# Designing a Minibinder Against tRNA1(Val) (Adenine(37)-N6)-methyltransferase

The target is the bacterial enzyme tRNA1(Val) (adenine(37)-N6)-methyltransferase, or one domain of it, and the binder is a minibinder of 88 residues.

Target sequence: MDHENEMIKTDETVDAFFDDRIRIIQKKSGYRFSVDSMLLSHFVEVKEGSRVADLGSGSGVISIILAHRFASSRIEGVEIQEDLADMAGRSVRLNDYQDRVRINHCDVKRVKKIFETKSMDAVVFNPPYRKLDSGQINPDHERAVARHEVKGALTDFLAAASYLLKDWGTASIIYPATRGAGLIYHMRKNNIEPKKVRMVHSKMSSRAEFILVEGVKGGGEELFVMPPLFIYEEDGEYSDEMKALFKDISRPR

Starting binder sequence: MKEVKFSKEYITKSGKKVIVTASAFMGFASLILFDANDPSDIMYPDMFSAKNLLENLEYKPDEVDDEQYEMLKEVLKEFEKKYKKELK

Computed backbone of the complex, before any changes:
């Protein structure tokens, strides 16, 4: 019996990724991380030794990938749900990153209770949002409620990011492409200037699904728009760029 | 893990031609259902662990109907059978 079985509950699985380099504990039903977390984890660039906050860390997958990609980095996950924070902490230990990754059970709105201002070199988050293809029964009502909920959560995450970031620190965010204007607006309202953006499409002929943005606290204007990323080939297999992304994350570090 | 792929075409009860593609690369499995005549119309995309294929589809996703769910399960079973050694 390997170490993994001792660390999981009966309603959990251990999912292995990147040729078994990274293992994540997840629930058999309910919340599971998705491709957007993978995309964000690869999009992030930080210097060695950076202190990074992963806001809304969920399963901990972003924190673990960042620890793998960036030697000597210190990652602080922030997760409001106790069950998710516990699972993520066990995943951190499963991957032997407990010396560099800590998962904090904390509300993003209360990060100042556990962290000093300007204490992070980078902040990363995939804020909660309503999926576009689910539950649009009454467009007028559901659109108003959904926009309000998404807007409130985003602004809380950006306020936390602004508090945590050192001057010239970076924020890296993935968000629905359809709400990209709101993301850009609220980043700037929080003194986090968007500097780099990448649109993500399912296929070449599809409209964008996600927007990836890197911003700089206290940064000046000028935005670089990167070439788009396509997740799938027309026949439904992963694109060459997605495969390269998986290979890059899996590299020994 | 070596890249592996399996696709199957279906005619739905409504007469629509759809394709289900399963693939795996580096421990990631993809399962996607899309319109054969408009491949940009992706009706179901999913990513999960290649080692837990059928467990990841134990429950019907909200995005698909019963007919689509049976297609997805059939493709995963055939994919796992065909590439049993590669998927470990």
């Amino acid at each position: 019996m390997d170490h993994e079985n001792e660390m999981i509950k009966t309603d959990e699985t251990v999912d292995a990724f990147f040729d078994d380099r990274i293992r994540i504990i997840q629930k058999k039903s309910g919340y599971r991380f998705s491709v957007d977390s993978m995309l964000l984890s690869h999009f992030v660039e930080v210097k060695e030794g950076s202190r990074v906050a992963d806001l809304g860390s969920g399963s901990g997958v972003i924190s673990i990938i960042l620890a793998h990609r960036f030697a000597s980095s210190r990652i602080e996950g922030v997760e409001i749900q106790e069950d998710l924070a516990d699972m993520a902490g066990r995943s951190v230990r499963l991957n032997d990153y407990q010396d560099r990754v800590r998962i904090n059970h904390c509300d993003v709105k209360r990060v100042k209770k556990i962290f000093e201002t300007k204490s992070m070199d980078a902040v990363v988050f995939n804020p909660p949002y309503r999926k576009l293809d689910s539950g649009q029964i009454n467009p007028d009502h559901e659109r108003a409620v959904a926009r309000h909920e998404v807007k409130g959560a985003l602004t809380d995450f950006l306020a936390a990011a602004s508090y945590l970031l050192k001057d010239w620190g970076t924020a890296s965010i993935i968000y629905p492409a359809t709400r990209g204007a709101g993301l850009i607006y609220h980043m700037r309202k929080n003194n986090i200037e968007p500097k780099k953006v990448r649109m993500v499409h399912s296929k070449m002929s599809s409209r964008a699904e996600f927007i990836l943005v890197e911003g700089v606290k206290g940064g000046g204007e000028e935005l670089f728009v990167m070439p788009p990323l396509f997740i799938y080939e027309e026949d439904g297999e992963y694109s060459d760029e997605m495969k390269a992304l998986f290979k890059d994350i899996s590299r020994p570090r | 893990m070596k890249e592996v792929k399996f696709s199957k075409e279906y005619i739905t009860k409504s007469g629509k031609k759809v394709i289900v593609t399963a693939s795996a690369f580096m421990g990631f499995a993809s399962l996607i259902l899309f319109d054969a005549n408009d491949p940009s119309d992706i009706m179901y995309p999913d990513m999960f662990s290649a080692k837990n294929l059928l467990e990841n589809l134990e429950y019907k996703p909200d995005e698909v109907d019963d007919e689509q769910y049976e297609m997805l399960k059939e493709v995963l079973k055939e994919f796992e059978k065909k590439y049993k050694k590669e998927l470990k």

Every structure and every outcome below is computed, not measured: each design was judged on a predicted model of the complex.

## Phe48Met

Phe48 sits on the binder's fourth strand, where it only grazes the target's Phe17. The mutation swaps an aromatic ring for a flexible, sulfur-containing chain that is also hydrophobic.

Is Phe48Met likely to hurt the interaction with the target? No, the predicted interaction stays about the same, and the working design is unchanged. Met48 makes the same slight contact with Phe17. With so little touching the target at this position, one greasy side chain probably does as well as another.

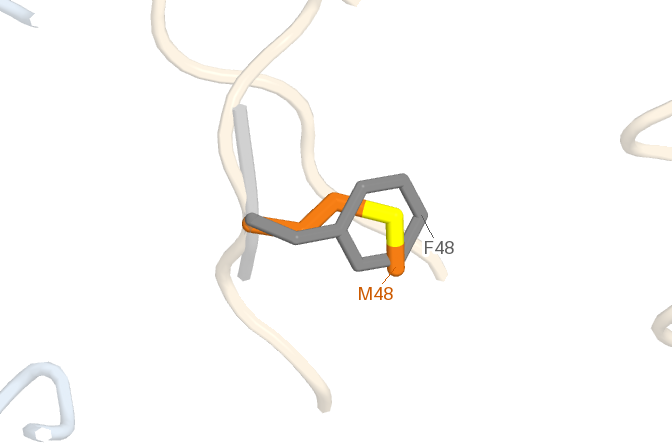
Close-up of Phe48Met, with the old side chain in gray and the new one in orange; no target residue is close enough to be drawn. Only one of the repeated predictions is pictured each time, with dashes for its possible hydrogen bonds; the discussion ignores those that don't recur across predictions.

## Glu3Ser, Asn56Ser and Glu63Gln

Three mutations arrive together. Glu3, in a loop near the binder's start, forms a salt bridge with the target's Lys243 but also lies close to Glu237, which carries the same negative charge. Asn56, on the first helix, hydrogen-bonds to the target's Arg32. Glu63, in a loop, has no steady contact with the target.

Does this trio leave the binding affinity intact? No, predicted affinity increases, and all three mutations are carried forward. Ser3 now hydrogen-bonds to both Glu237 and Lys243. Ser56 has only a marginal contact with Arg32, Gln63 just reaches the target's Gln136, and the backbone hydrogen bond from the binder's Met1 to Asp19 is gone. Removing the negative charge beside Glu237 may be what helps, but the three mutations were not tested separately.

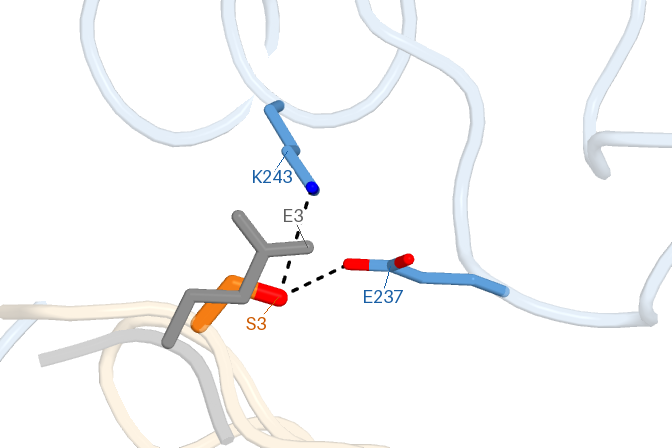
Close-up of Glu3Ser, with the target's Glu237 and Lys243.

## Gly27Arg

Gly27 lies in a loop between the second and third strands. Having no side chain, it makes only light contact with the target's Ala16, Phe17 and Asp19. The mutation puts a long, positively charged side chain there.

Does Gly27Arg push the affinity of the binder up or down? Down, and by a large margin, according to the prediction; the working design stays as it was. Arg27 does gain a salt bridge with the target's Asp20, but the whole binder shifts in its modelled position. The neighboring Met26 loses its contacts with Asp19, and Pro39 loses its backbone hydrogen bond to Lys203. The likely reason is size: a bulky side chain where there was none may force the binder to move, at a cost one new salt bridge doesn't cover.

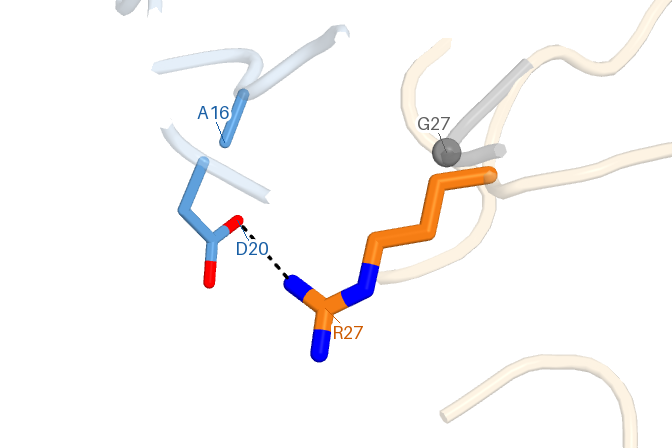
Close-up of Gly27Arg, with the target's Ala16 and Asp20.

## Glu9Thr, Ser23Asn and Phe25Asp

Glu9, on the first strand, has no steady contact with the target. Ser23 and Phe25 are both on the second strand: Ser23 rests against the target's Glu237, while Phe25 lies against Lys243, Phe246 and Lys247.

Would these three mutations make the binder worse at binding the target, or better? Much worse, the prediction says, so none is kept. Asn23 actually gains contacts, with hydrogen bonds to the backbone of Gly236 and Tyr238. Asp25 still touches Phe246 and now Tyr238, but no longer Lys243 or Lys247. Trading a large aromatic ring for a small charged group probably costs hydrophobic contact, though the trial can't show how much of the loss belongs to each mutation.

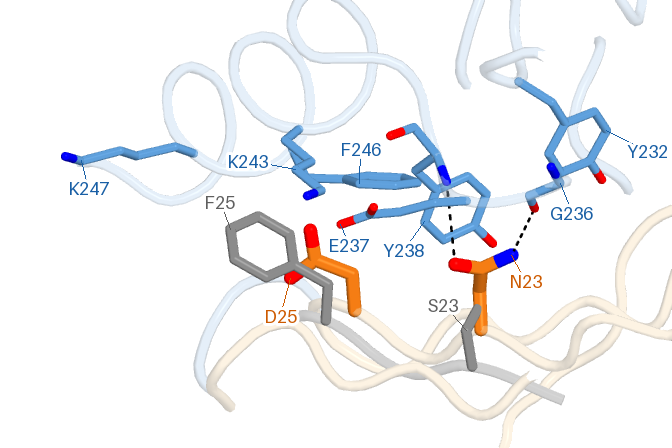
Close-up of Ser23Asn and Phe25Asp, with target residues including Glu237, Tyr238, Lys243, Phe246 and Lys247.

## Met47Leu

Met47, on the fourth strand, nestles against a mostly hydrophobic patch of the target: Phe33, Ser34, Val35 and Met38. Leucine is hydrophobic too, but shorter and branched.

Would Met47Leu be a step backward for this binder? Yes, predicted binding worsens, and methionine stays. Leu47 keeps its contacts with Phe33, Ser34 and Val35 but loses Met38. The shorter side chain may simply not reach far enough.

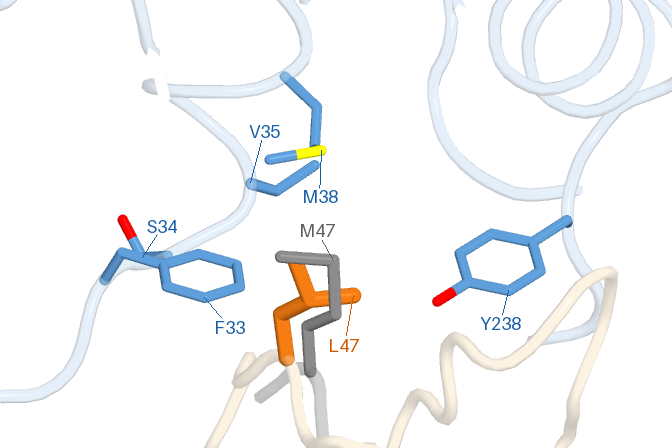
Close-up of Met47Leu, with the target's Phe33, Ser34, Val35 and Met38.

## Asn52Asp and Glu58Lys

Asn52 sits in the loop after the fourth strand, where its side chain hydrogen-bonds to the target's Asp15 and to the backbone of Val14. Glu58, in another loop, makes only glancing contact with the target's Lys28. The pair adds a negative charge at 52 and reverses the charge at 58.

Is this pair likely to hurt the interaction with the target? Yes, it is predicted to weaken it, and the working design stands. Asp52 gains a salt bridge with Arg32 but now lies close to the like-charged Asp15, and both of Asn52's hydrogen bonds are gone. Lys58 has no steady contact. Repulsion between the two aspartates is a plausible cause, though two mutations are in play here.

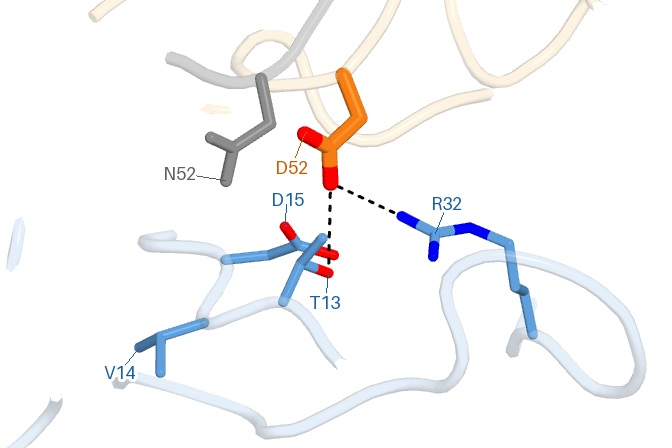
Close-up of Asn52Asp from the paired trial, with the target's Val14, Asp15 and Arg32.

## Asn52Asp on its own

This trial makes the change at 52 while leaving Glu58 alone. The starting point is the same: Asn52 hydrogen-bonding to Asp15 and to the backbone of Val14.

Does Asn52Asp leave the binding affinity intact? No, predicted affinity drops, so asparagine remains. Asp52 again sits near Asp15, this time without a salt bridge to Arg32. Nearby, Met26 loses its contacts with Asp19, and Pro39 its backbone hydrogen bond to Lys203. Since the single mutation is enough to cause a loss, an extra negative charge beside Asp15 looks like a poor fit.

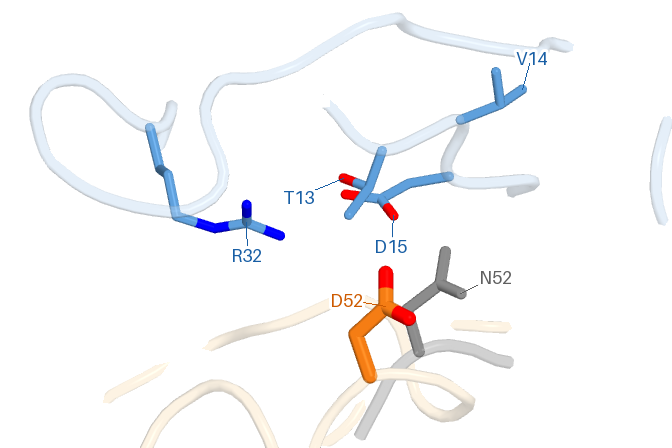
Close-up of Asn52Asp as a single mutation, with the target's Val14, Asp15 and Arg32.

## Ile32Met

Ile32, on the third strand, lies against the target's Tyr232 and Gly236. Methionine is similarly hydrophobic but longer and more flexible.

Does Ile32Met push the affinity of the binder up or down? Down, and sharply, in the prediction; isoleucine stays. Yet Met32 keeps both of the old contacts and adds one with Lys203. The contacts don't explain so large a loss.

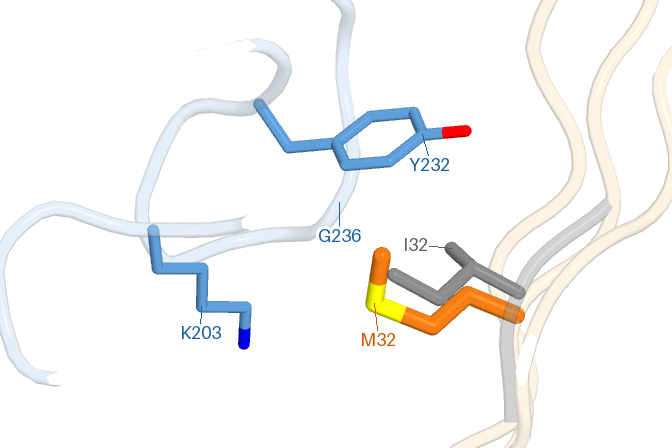
Close-up of Ile32Met, with the target's Lys203, Tyr232 and Gly236.

## Phe25Tyr

Phe25 still lies against Lys243, Phe246 and Lys247 of the target. Tyrosine keeps the aromatic ring and adds a polar hydroxyl group.

Would Phe25Tyr make this binder worse at binding the target, or better? Much worse, by the model's reckoning, and phenylalanine is retained. Tyr25 holds on to Lys243 and Phe246 but loses Lys247, while Met47 loses its contacts with Phe33 and Met38. The added polar group may be unwelcome in this greasy spot, although the contact changes are modest for such a large drop.

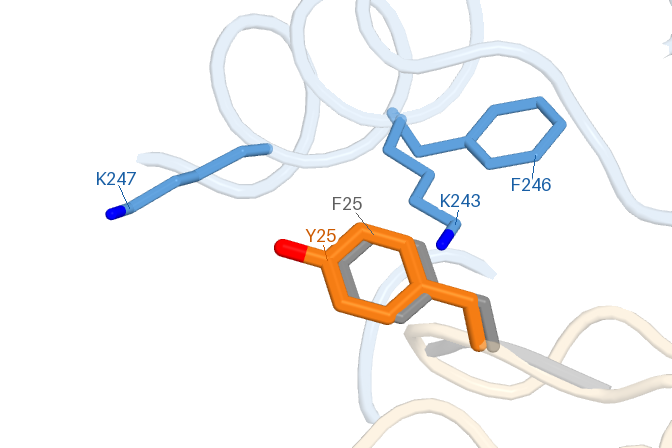
Close-up of Phe25Tyr, with the target's Lys243, Phe246 and Lys247.

## Pro45Lys

Pro45, on the fourth strand, makes only slight contact with the target's Tyr232. The mutation replaces a compact, rigid residue with a long, positively charged one.

Would Pro45Lys be a step backward for this binder? No, it is a predicted step forward, and Lys45 joins the working design. The new side chain forms a salt bridge with the target's Glu209 and rests against Ser202. Opposite charges meeting where there had been little contact is the likely gain.

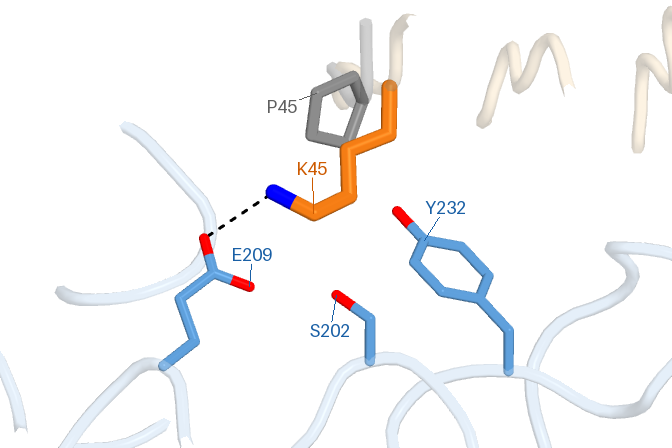
Close-up of Pro45Lys, with the target's Ser202, Glu209 and Tyr232.

## Ser23Val and Lys51Arg

Ser23, on the second strand, touches the target's Glu237. Lys51, in the loop after the fourth strand, forms a salt bridge with Asp20 and rests against Ala16. One mutation makes position 23 hydrophobic; the other keeps the positive charge at 51 but changes the group that carries it.

Is this pair likely to hurt the interaction with the target? No, it is predicted to help, and both mutations are carried forward. Val23 reaches Tyr238 as well as Glu237. Arg51 gives up Asp20 for a salt bridge with Glu4, a hydrogen bond to the backbone of Val14 and contact with Met1 of the target, despite lying near the like-charged Arg23. Added hydrophobic contact at 23 and the new partners at 51 could each contribute; the trial doesn't separate them.

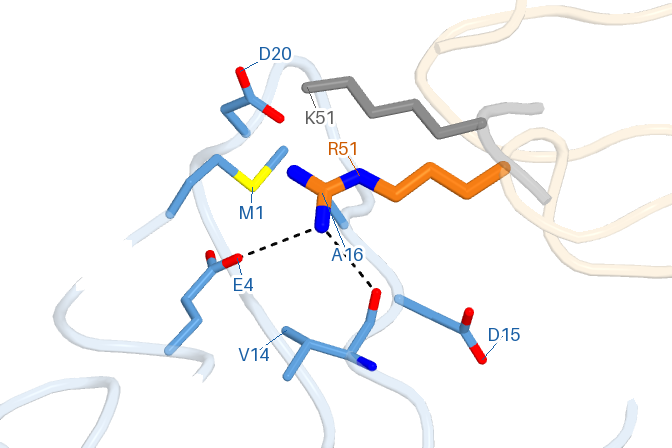
Close-up of Lys51Arg, with target residues including Met1, Glu4, Val14 and Asp20.

## Ala24Glu and Pro39Gln

Ala24, on the second strand, has slight contact with the target's Tyr238. Pro39, in a loop, makes a backbone hydrogen bond to Lys203.

Does this pair leave the binding affinity intact? No, affinity is predicted to drop, and the working design is kept. Gln39 still hydrogen-bonds to Lys203 and gains contact with Glu234, while Glu24 touches Tyr238 no more than alanine did. Elsewhere, Ser3 loses its hydrogen bond to Lys243, and Ile32 its contact with Gly236. With gains and losses both present, the contacts don't point to one cause.

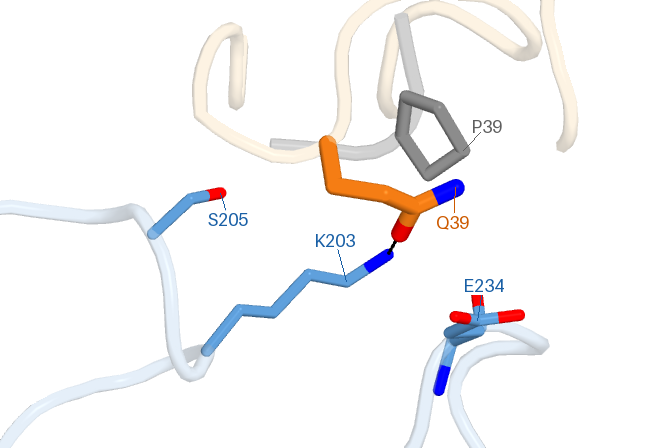
Close-up of Pro39Gln, with the target's Lys203, Ser205 and Glu234.

## Val23Asp, Phe34Leu and Pro61Trp

Val23 lies against the target's Glu237 and Tyr238. Phe34, on the third strand, rests on Asp235. Pro61, in a loop, has no steady contact with the target.

Do these three mutations push the affinity of the binder up or down? Far down, as predicted, and none is kept. The model no longer settles on a trustworthy arrangement of the two proteins, so there are no new contacts to interpret. Placing a negative charge at 23, near Glu237, is one possible problem, but the blame can't be divided among the three.

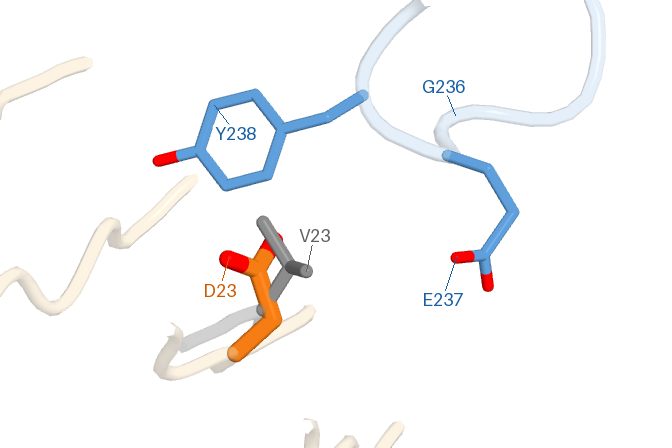
Close-up of Val23Asp, with the target's Gly236, Glu237 and Tyr238.

## Lys5Glu, Met26Phe and Arg51Lys

Lys5, on the first strand, forms a salt bridge with the target's Asp235 and lies along Glu237. Met26, in a loop, contacts Phe18, Phe246 and Lys247, and its backbone hydrogen-bonds to that of Phe18. Arg51 has its salt bridge with Glu4 and its hydrogen bond to the backbone of Val14.

Would these mutations make the binder worse at binding the target, or better? Much worse, on the computed evidence, and all three are dropped. Phe26 gains contacts with Asp19 and Ser250. Glu5, however, loses the salt bridge and sits near the like-charged Glu237, and Lys51 keeps only the hydrogen bond to Val14. The charge reversal at 5 is a likely contributor, but the mutations were never split.

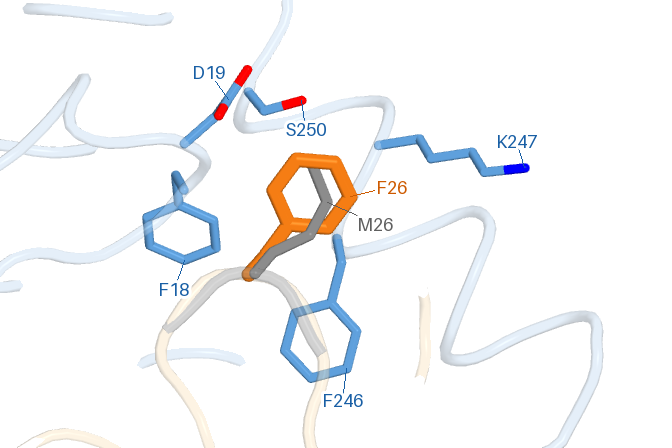
Close-up of Met26Phe, with the target's Phe18, Asp19, Phe246, Lys247 and Ser250.

## Phe34Leu

This trial changes position 34 alone. Phe34 rests against the target's Asp235, and leucine is hydrophobic but smaller and not aromatic.

Would Phe34Leu be a step backward for this binder? Yes, predicted binding worsens, and phenylalanine stays. Leu34 loses Asp235 and only brushes Lys203. Thr21 also loses its contacts with Asp235 and Gly236, and Ser3 its hydrogen bond to Lys243. The smaller side chain probably covers less of the target here.

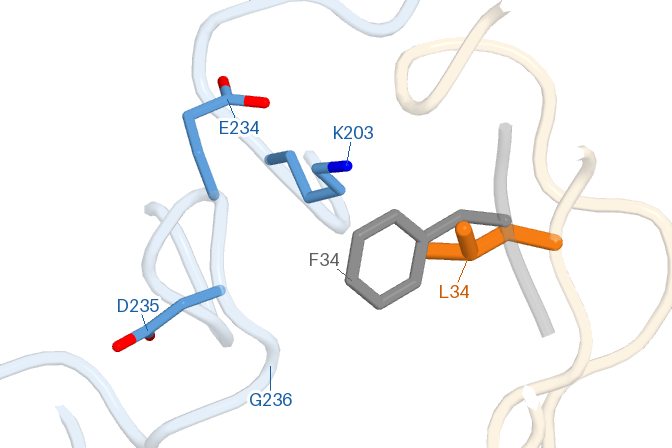
Close-up of Phe34Leu, with the target's Lys203, Glu234, Asp235 and Gly236.

## The best design

The overall best is the working design that came out of the Ser23Val and Lys51Arg trial. It differs from the start by Glu3Ser, Ser23Val, Pro45Lys, Lys51Arg, Asn56Ser and Glu63Gln, and is predicted to bind far better than the starting design.

Final binder sequence: MKSVKFSKEYITKSGKKVIVTAVAFMGFASLILFDANDPSDIMYKDMFSARNLLESLEYKPDQVDDEQYEMLKEVLKEFEKKYKKELK

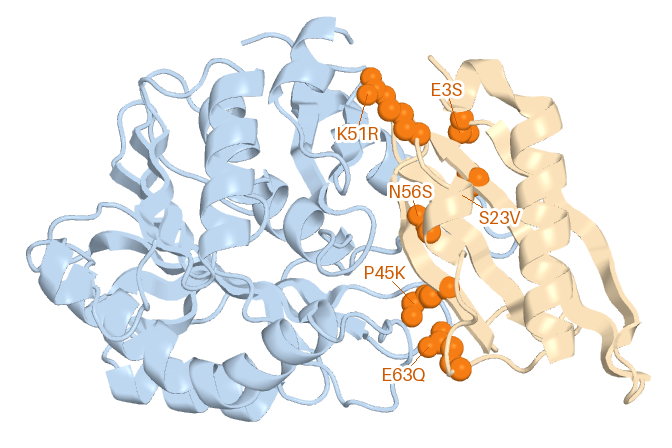
The whole final complex, with the target in pale blue, the binder in pale orange and the side chains that differ from the start shown as orange spheres.

## What this target wants from a binder

The predictions favor a hydrophobic core in the interface with charged and polar contacts around it. Phe25, Ile32, Phe34 and Met47 carry much of that core, and they tolerate little: even tyrosine at 25, methionine at 32, or leucine at 34 or 47 is predicted to cost affinity. Being hydrophobic is not enough; the particular side chain matters. Position 48, which hardly touches the target, accepts phenylalanine or methionine equally.

Around the core, charge should complement the target. Lysine at 45 suits Glu209, the clearest single gain. Lys5 pairs with Asp235, and reversing its charge was part of a badly losing trio. Arginine at 51 meets Glu4 in the best design, though its benefit was never separated from that of valine at 23. At 23 itself, valine appears in a winning pair, while asparagine and aspartate appear only in losing sets. Serine at 3, beside both Glu237 and Lys243, also came in with other mutations.

What the predictions advise against is negative charge at 52, where asparagine can hydrogen-bond to Asp15 and aspartate loses with or without a change at 58. They also disfavor arginine at 27, where glycine leaves room for the loop to sit close to the target. A new salt bridge did not rescue the binder there, so a gained contact is worth having only if the rest of the interface stays in place.